# Reading an antibody interface on the ASC pyrin domain

A leucine sits in a short loop between two helices, with aromatic and charged residues close by. It marks the site explored here on the pyrin domain of human apoptosis-associated speck-like protein containing a CARD (ASC). The binder is an antibody Fv. All structures are generated by a model, and their effects on binding are computed, not measured.

Target sequence: MGRARDAILDALENLTAEELKKFKLKLLSVPLREGYGRIPRGALLSMDALDLTDKLVSFYLETYGAELTANVLRDMGLQEMAGQLQAATHQ

Starting design: VH: QITLKESGPTLVKPTQTLTLTCTFSGFSLSADDMGVSWIRQPPGKALEWLASIWYDDEKRYNPSLKSRLTVTKDTSKNQVVLTMTNMDPVDTATYYCARNRHIIMDYWGQGTLVTVSS VL: DIQMTQSPSSLSTSVGDRVTITCRASQDISKYLAWYQQKPGKAPKLLIYDADILESGVASRFSGSGSGTDFTFTISSLQPEDVATYFCQQFLSLPPTFGQGTKLEIK

The predicted pose of the binder on its target:
């Protein structure tokens, strides 16, 4: 139960279907910090916002999951949404 | 129930190669997108990470020991094997395997003491 | 490598006391810190990750705080089963590195 999980879910649930698809595609290529693995493509593309939130948190943990989510949102041009996510997690 | 167990020799002579096997149950590297790490603790000293291997066969090694370490997996047997060459008495330690959620270890084996002496 | 320094190295207190253990990183690690418990003769157990998030099934008397370089682990009311060695670990970057541990005993 964490603020980061809720913030990630709020952000992803507010994406349109096309934006969520773009998010998943950009997540496949986003630079990762050394020591982190990449979520498999096959697992990722079929996920809805809830599944994706759970995977981001389980795979990257709350802090990095939120950081990575914000980075991808910014790369998509969704600056306000990325800022709201970071404010909610105190990043 | 998630468990891991280390097996292998408990006494090794200097210059020999140590081979340790981690056998785990309750998860799968391929099905759960997981990794396994090897960590050791010399008597009276801090834990030291040795190596990790992930579901996609990605491997990472402690740079200070990289030339001596090899990690492999057999997903069908739920096993990960660590090989460490040219053992020395300073390598005497308890060796653990653990499941990683990326680079934190959420389940650990009980450890096995490996003594390196003549 | 990021060095982790724990204090104290050992601690002896009474059941019911508040216990505080600290961990300092040699550089800013944000909230990328975990705490482990290792009871005598047992495997280590993850208690806390991301500095302050309890692992599922961990008792609420355990807590963590901090960000950056200074981190604190707290047991609000020490229980007999909490006799153990406690370790911090940074997970910002490879290699992951551990504090030297704090051995907790009951008087």

Numbering runs sequentially along each chain rather than following an antibody scheme. Binder residues carry a VH or VL label, and unlabelled residues belong to the target. Each step is compared with the baseline, the best design so far.

## The CDR-H2 and light-chain contacts

Step 1 is VH Y55→F / VL D50→L. The tyrosine hydrogen-bonds to the R38 backbone and rests against P40 and F59. The aspartate hydrogen-bonds to the E62 and T63 backbone and the T63 side chain. Is this pair bad news for binding?

Prediction: Yes, very bad news, and the baseline stays. The model finds no reliable placement for the binder. Both replacements remove hydrogen-bonding groups, so either could be responsible.

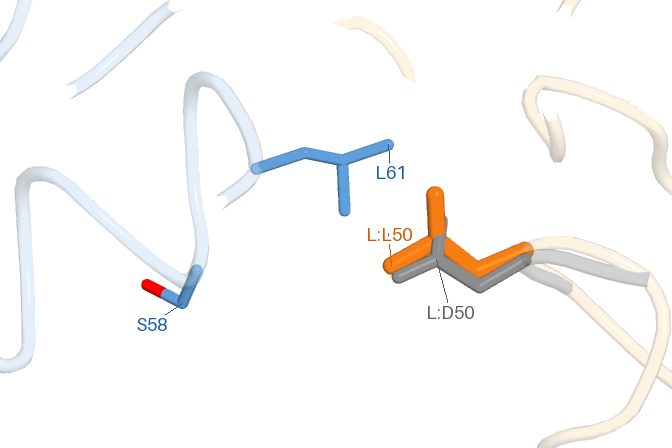
VL D50→L is shown with target S58 and L61, the old binder laid onto the new pose, with the old side chain gray, the new one orange and target residues blue. Throughout, dashed lines are the polar contacts of just the one model drawn; the text follows the consensus of the predictions, so the two can differ.

Step 2 is VH R101→G / VH I104→V / VL Y32→I / VL Y49→H. VH I104 and VL Y49 lie against L61, which VH R101 grazes. VL Y32 hydrogen-bonds to R33 and E67 and contacts R33, T63 and Y64. Would swapping the baseline for this variant improve binding?

Prediction: No, it is a lateral change and is not kept. The isoleucine holds only T63, and the valine and glycine make little contact. The histidine keeps L61 and adds a hydrogen bond to E62, while VH W54 gains G35 and VL F91 bonds through its backbone to Y36. Gains and losses may cancel.

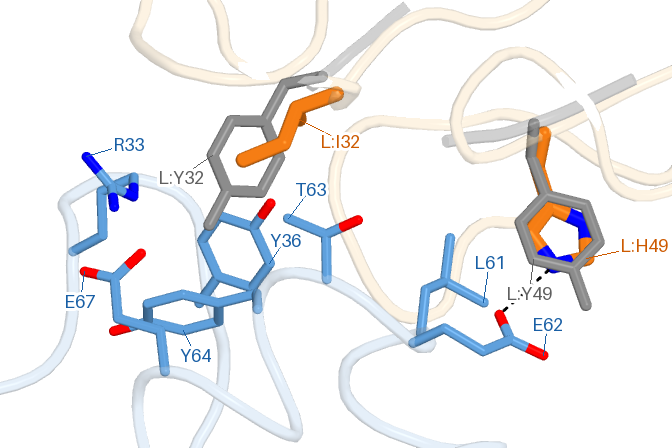
VL Y32→I / VL Y49→H is shown with target R33, L61, E62, T63, Y64 and E67.

Step 3 is VH Y55→D / VL L94→Q. The tyrosine spans R38, P40 and F59, and the leucine covers E34 and G35. Would this variant bind less well than the baseline?

Prediction: Yes, less well, so it is dropped. The aspartate finds no lasting partner and the glutamine keeps only G35. New hydrogen bonds from VH H102 to the G35 and Y36 backbone apparently cannot make up for the lost packing.

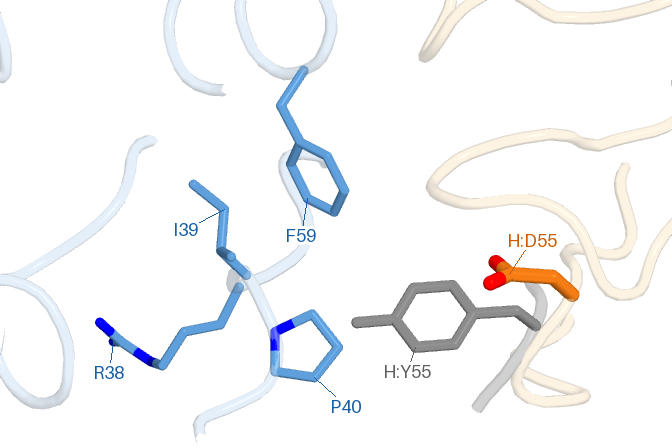
VH Y55→D is shown with target R38, I39, P40 and F59.

## CDR-H3 and its neighbours

Step 4 is VH I103→Y / VL F91→V. The isoleucine brushes G35, and the phenylalanine presses on L61. Would this pair be worth keeping?

Prediction: No, binding declines. The tyrosine only skims E34 and G35, and the valine falls out of contact. VH I104 also loses L61, and VH Y55 loses R38 and P40. Despite new contacts along E34, G35 and G37, the thinner hydrophobic cover around L61 is a plausible cost.

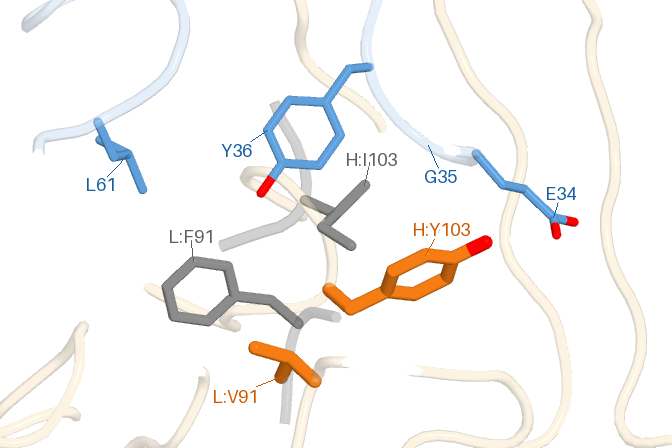
VH I103→Y / VL F91→V is shown with target E34, G35, Y36 and L61.

Step 5 is VH I103→G / VL Y32→H. The isoleucine lightly meets G35, while the tyrosine engages R33, T63, Y64 and E67. Does the variant retain, exceed or fall short of the baseline's binding?

Prediction: It falls far short and is discarded. No dependable bound structure emerges, so contacts cannot explain the result. Glycine may loosen CDR-H3, and histidine may be too polar for the surface around T63.

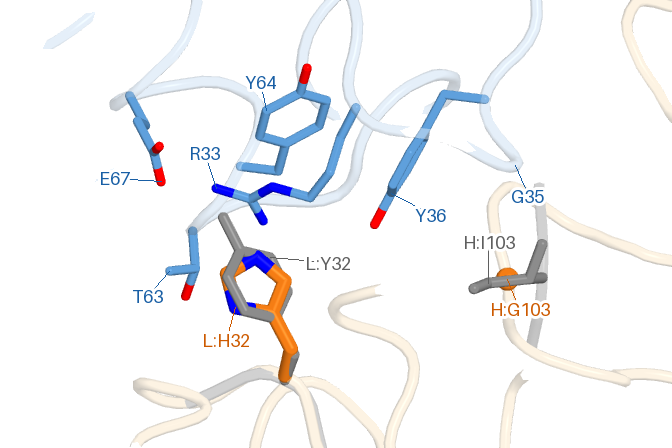
VL Y32→H / VH I103→G is shown with target R33, G35, T63, Y64 and E67.

Step 6 is VH Y55→W / VH H102→A. The tyrosine touches R38, P40 and F59. The histidine leans on Y36 and hydrogen-bonds to the F59 backbone. Are these replacements bad news for binding?

Prediction: No, they are good news, and this becomes the baseline. The tryptophan rests on P40, and the alanine fits against Y36 and L61. VH D33 gains a hydrogen bond to S58, while VL L94 loses G35. A small side chain may let CDR-H3 sit closer, though the broader tryptophan ring could also contribute.

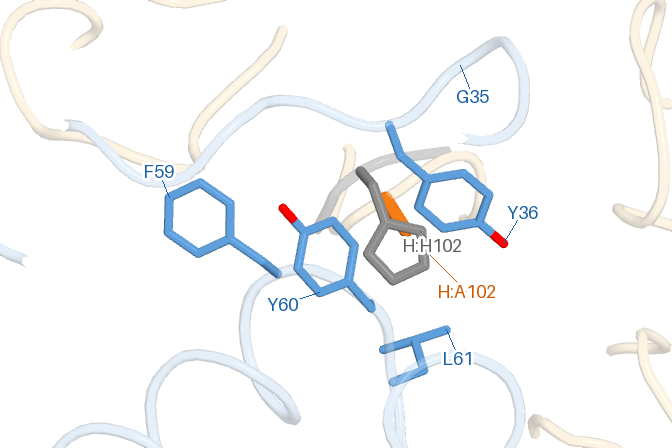
VH H102→A is shown with target G35, Y36, F59, Y60 and L61.

Step 7 is VH A102→H / VL L92→D. The alanine contacts Y36 and L61, and the leucine lies along R33. Would trading the baseline for this variant improve binding?

Prediction: No, it is a large setback, and the baseline stands. The histidine hydrogen-bonds to the G37 and F59 backbone but gives up L61. The aspartate forms a salt bridge with R33, which loses its hydrogen bond to VL Y32. The new polar contacts may not repay the cost of stripping water from these groups.

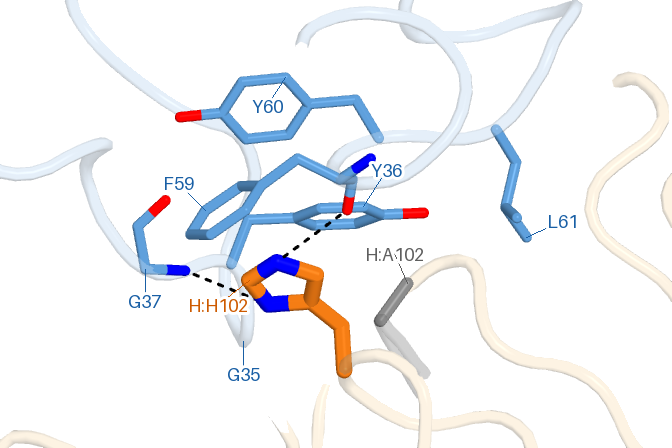
VH A102→H is shown with target Y36, G37, F59 and L61.

## Along the target's R33 to P40 loop

Step 8 is VH R60→Y / VH I103→L / VL Y32→F / VL L92→W. The arginine forms a salt bridge with E34, and the isoleucine grazes G35. VL Y32 hydrogen-bonds to R33 and E67 while lying against T63 and Y64, and VL L92 contacts R33. Would this variant bind less well?

Prediction: No, it binds better, and all four replacements carry forward. VH Y60 covers E34 and G35, and VH L103 reaches G35 and Y36. VL F32 keeps the ring contacts without the hydroxyl's bonds, and VL W92 rests on R33 and bonds to it through its own backbone. VH W54 gains a hydrogen bond to the G35 backbone. A closer fit along this loop is the likely benefit, but no single replacement can be credited.

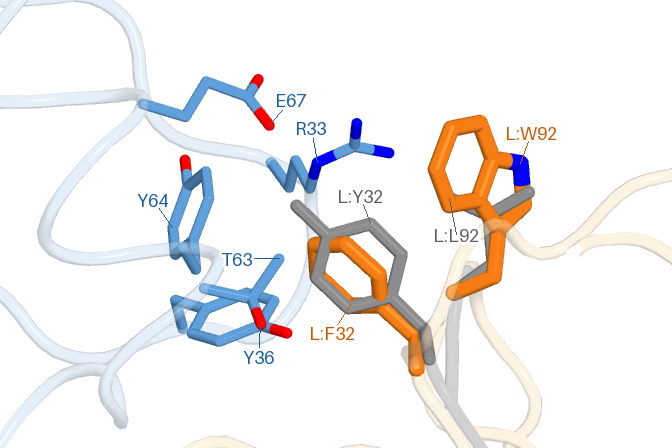
VL Y32→F / VL L92→W is shown with target R33, Y36, T63, Y64 and E67.

Step 9 is VH A102→G / VH M105→F. The alanine now nestles among target Y36, Y60 and L61 and shares a backbone hydrogen bond with F59. The methionine has no consistent target contact. Would the pair be worth adopting?

Prediction: Not especially, as binding barely changes, and the baseline stays. Glycine keeps the F59 bond but loses the packing, and phenylalanine remains out of contact. New contacts between VL Y49 and E62 may offset the missing methyl group.

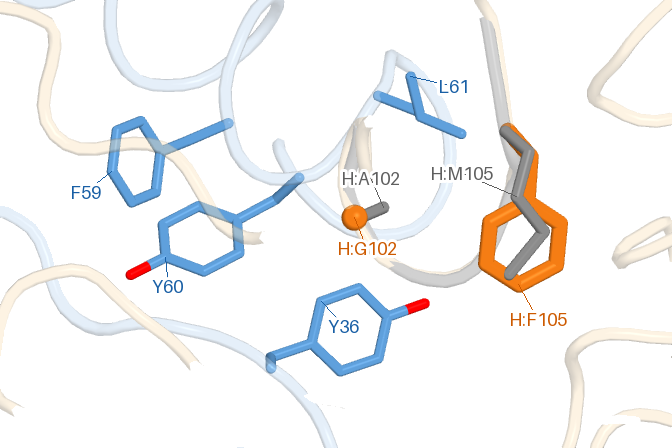
VH A102→G / VH M105→F is shown with target Y36, F59, Y60 and L61.

Step 10 is VH Y60→H / VL W92→L. The tyrosine lies over E34 and G35, and the tryptophan holds R33 by packing and a backbone bond. Does this variant match, exceed or trail the baseline's binding?

Prediction: It exceeds it slightly and becomes the baseline. The histidine touches only G35, and the leucine meets R33 without the bond. A few contacts disappear elsewhere too, so the contacts do not explain this small gain.

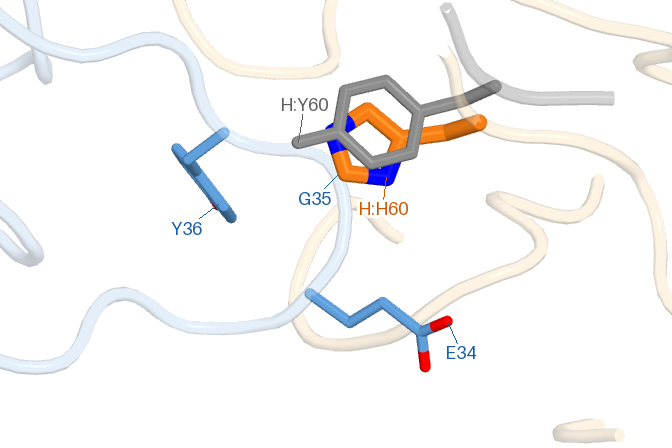
VH Y60→H is shown with target E34, G35 and Y36.

Step 11 is VH D33→G / VH A102→G. The CDR-H1 aspartate touches P40 and forms a salt bridge with K55. The alanine contacts target Y36, F59, Y60 and L61. Are two glycines bad news for binding?

Prediction: No, neither good nor bad, and they are not kept. VH G33 only brushes P40 and F59, while VH G102 retains the F59 backbone bond. VH R101 gains S58 and VL Y49 gains E62, which may compensate for the lost salt bridge and packing.

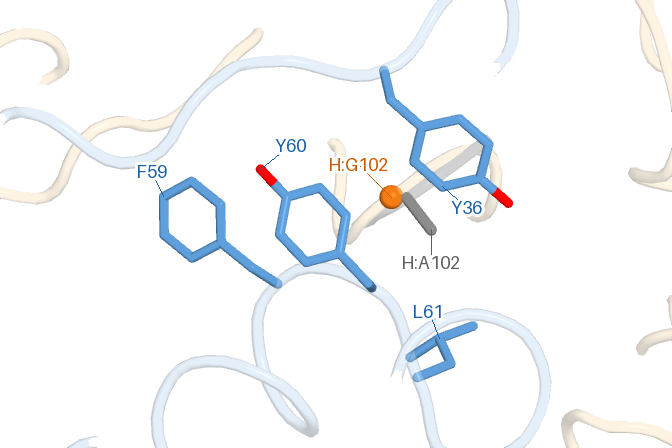
VH A102→G is shown with target Y36, F59, Y60 and L61.

Step 12 is VH W54→V / VH A102→V / VL F91→Y / VL L92→Q. The tryptophan bonds to the G35 backbone and covers Y36 and G37. The alanine meets target Y36, F59, Y60 and L61, the phenylalanine meets Y36 and L61, and the leucine meets R33. Would switching to this variant improve binding?

Prediction: No, it is a severe setback and is set aside. VH V54 loses contact, and VH V102 keeps target Y36 and Y60 but loses L61 and the F59 bond. The tyrosine keeps only L61, and the glutamine hydrogen-bonds to R33. Removing the large ring and crowding CDR-H3 with a branched residue are both plausible causes.

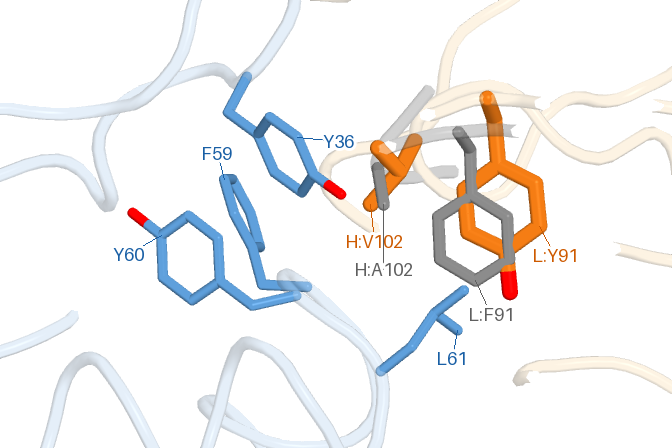
VH A102→V / VL F91→Y is shown with target Y36, F59, Y60 and L61.

## Around the target's L61 to Y64 stretch

Step 13 is VL D50→L / VL L92→Y. The CDR-L2 aspartate hydrogen-bonds to E62 and T63, and the CDR-L3 leucine rests on R33. Would this variant bind less well than the baseline?

Prediction: Yes, far less well, so it is dropped. The binder cannot be placed with confidence, as with the same VL D50→L replacement in step 1. Aspartate can accept hydrogen bonds from exposed backbone amides at the start of a helix. Leucine cannot, which probably contributes.

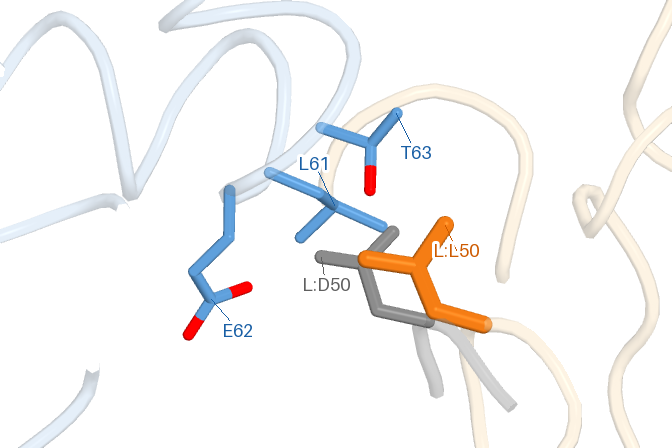
VL D50→L is shown with target L61, E62 and T63.

Step 14 is VH W54→Y / VL D50→K. The tryptophan lies along G35, Y36 and G37, and the aspartate holds E62 and T63. Would these replacements be worth keeping?

Prediction: No, binding declines sharply, and the modelled pose is uncertain. Lysine cannot accept the aspartate's hydrogen bonds, and tyrosine may not reproduce the tryptophan's fit. Their effects cannot be separated.

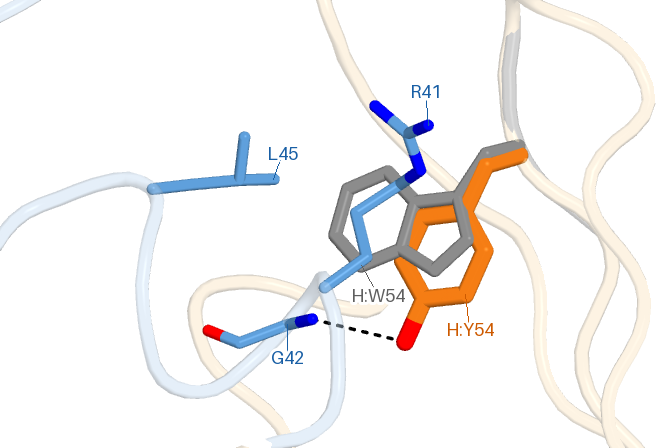
VH W54→Y is shown with target R41, G42 and L45, the old binder laid onto the new pose.

Step 15 is VL K31→A / VL F32→N, both in CDR-L1. The lysine skims T63, and the phenylalanine sits against T63 and Y64. Does the variant retain, exceed or fall short of the baseline's binding?

Prediction: It falls far short, and the baseline holds. The alanine still skims T63, but the asparagine exchanges the ring's packing for a hydrogen bond to R33. VH A102 also loses its F59 bond. Lost nonpolar contact with T63 seems the likeliest cause, since isoleucine preserves that contact in step 2 and is tolerated.

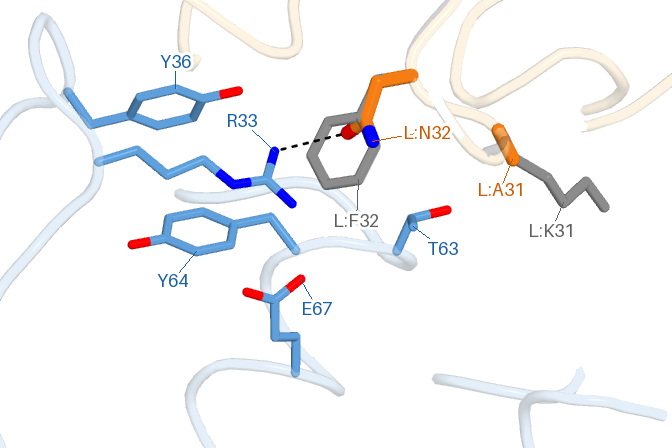
VL F32→N / VL K31→A is shown with target R33, Y36, T63, Y64 and E67.

Step 16 is VH R101→K / VH A102→H / VH L103→I / VL L92→D. The arginine contacts L61, and the alanine contacts target Y36, F59, Y60 and L61. VH L103 covers G35 and Y36, and VL L92 lies along R33. Is this set bad news for binding?

Prediction: Yes, very bad news, and it is not kept. The lysine makes only glancing contacts, the histidine keeps the packing but lacks the F59 bond, and the isoleucine loses Y36. The aspartate forms a salt bridge with R33, but VH W54 lets go of G35, Y36 and G37. As in step 7, histidine's bulk or aspartate's charge may disturb the fit.

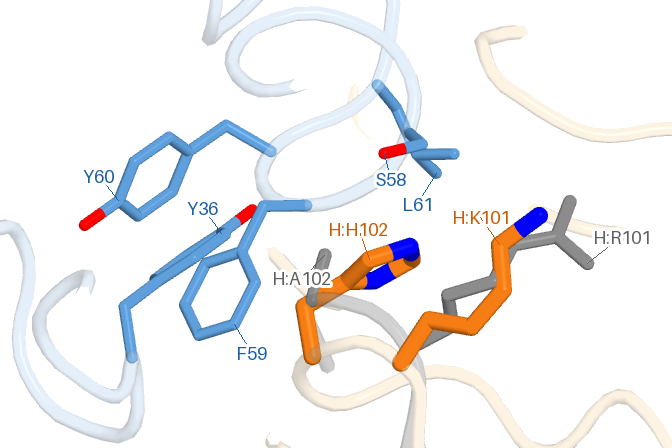
VH A102→H / VH R101→K is shown with target Y36, S58, F59, Y60 and L61.

## The whole interface

The best design is the one from step 10, predicted to bind far better than the start. It carries VH Y55→W / VH R60→H / VH H102→A / VH I103→L / VL Y32→F, and its interface is modelled with confidence.

Final design: VH: QITLKESGPTLVKPTQTLTLTCTFSGFSLSADDMGVSWIRQPPGKALEWLASIWWDDEKHYNPSLKSRLTVTKDTSKNQVVLTMTNMDPVDTATYYCARNRALIMDYWGQGTLVTVSS VL: DIQMTQSPSSLSTSVGDRVTITCRASQDISKFLAWYQQKPGKAPKLLIYDADILESGVASRFSGSGSGTDFTFTISSLQPEDVATYFCQQFLSLPPTFGQGTKLEIK

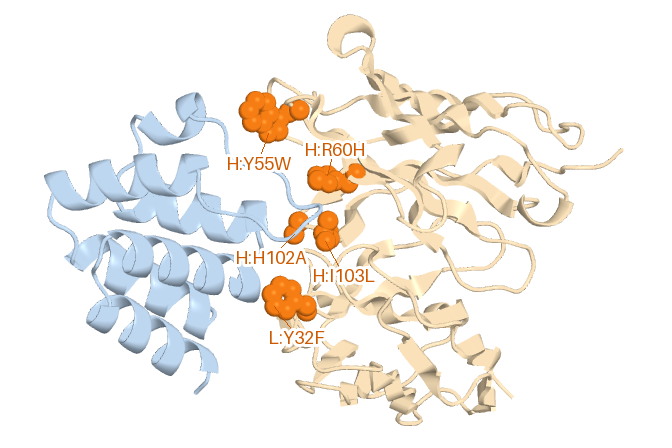
The final complex is shown with the target pale blue, the binder pale orange and the side chains that differ from the start as orange spheres.

What does this target want from a binder? Every step changes several residues, so preferences at single positions are inferences. The predictions favor hydrophobic cover around L61, supplied by VH A102, VH I104, VL Y49 and VL F91. They favor a small residue at VH 102, large rings at VH 54 and VH 55 along G35 to P40, and leucine at VH 103 against G35 and Y36.

On the light chain, they favor aspartate at VL 50 to bond with E62 and T63, a side chain with nonpolar bulk at VL 32 against T63, and leucine or tryptophan at VL 92 beside R33.

The predictions argue against replacing VL D50, enlarging VH 102, trading the CDR-H2 rings for short side chains, or putting asparagine or histidine at VL 32. They give little reason to chase salt bridges: those to E34 and K55 can be lost without a net predicted penalty, and both variants that add one to R33 fare far worse. Close packing and hydrogen bonds to the target's backbone appear to matter more.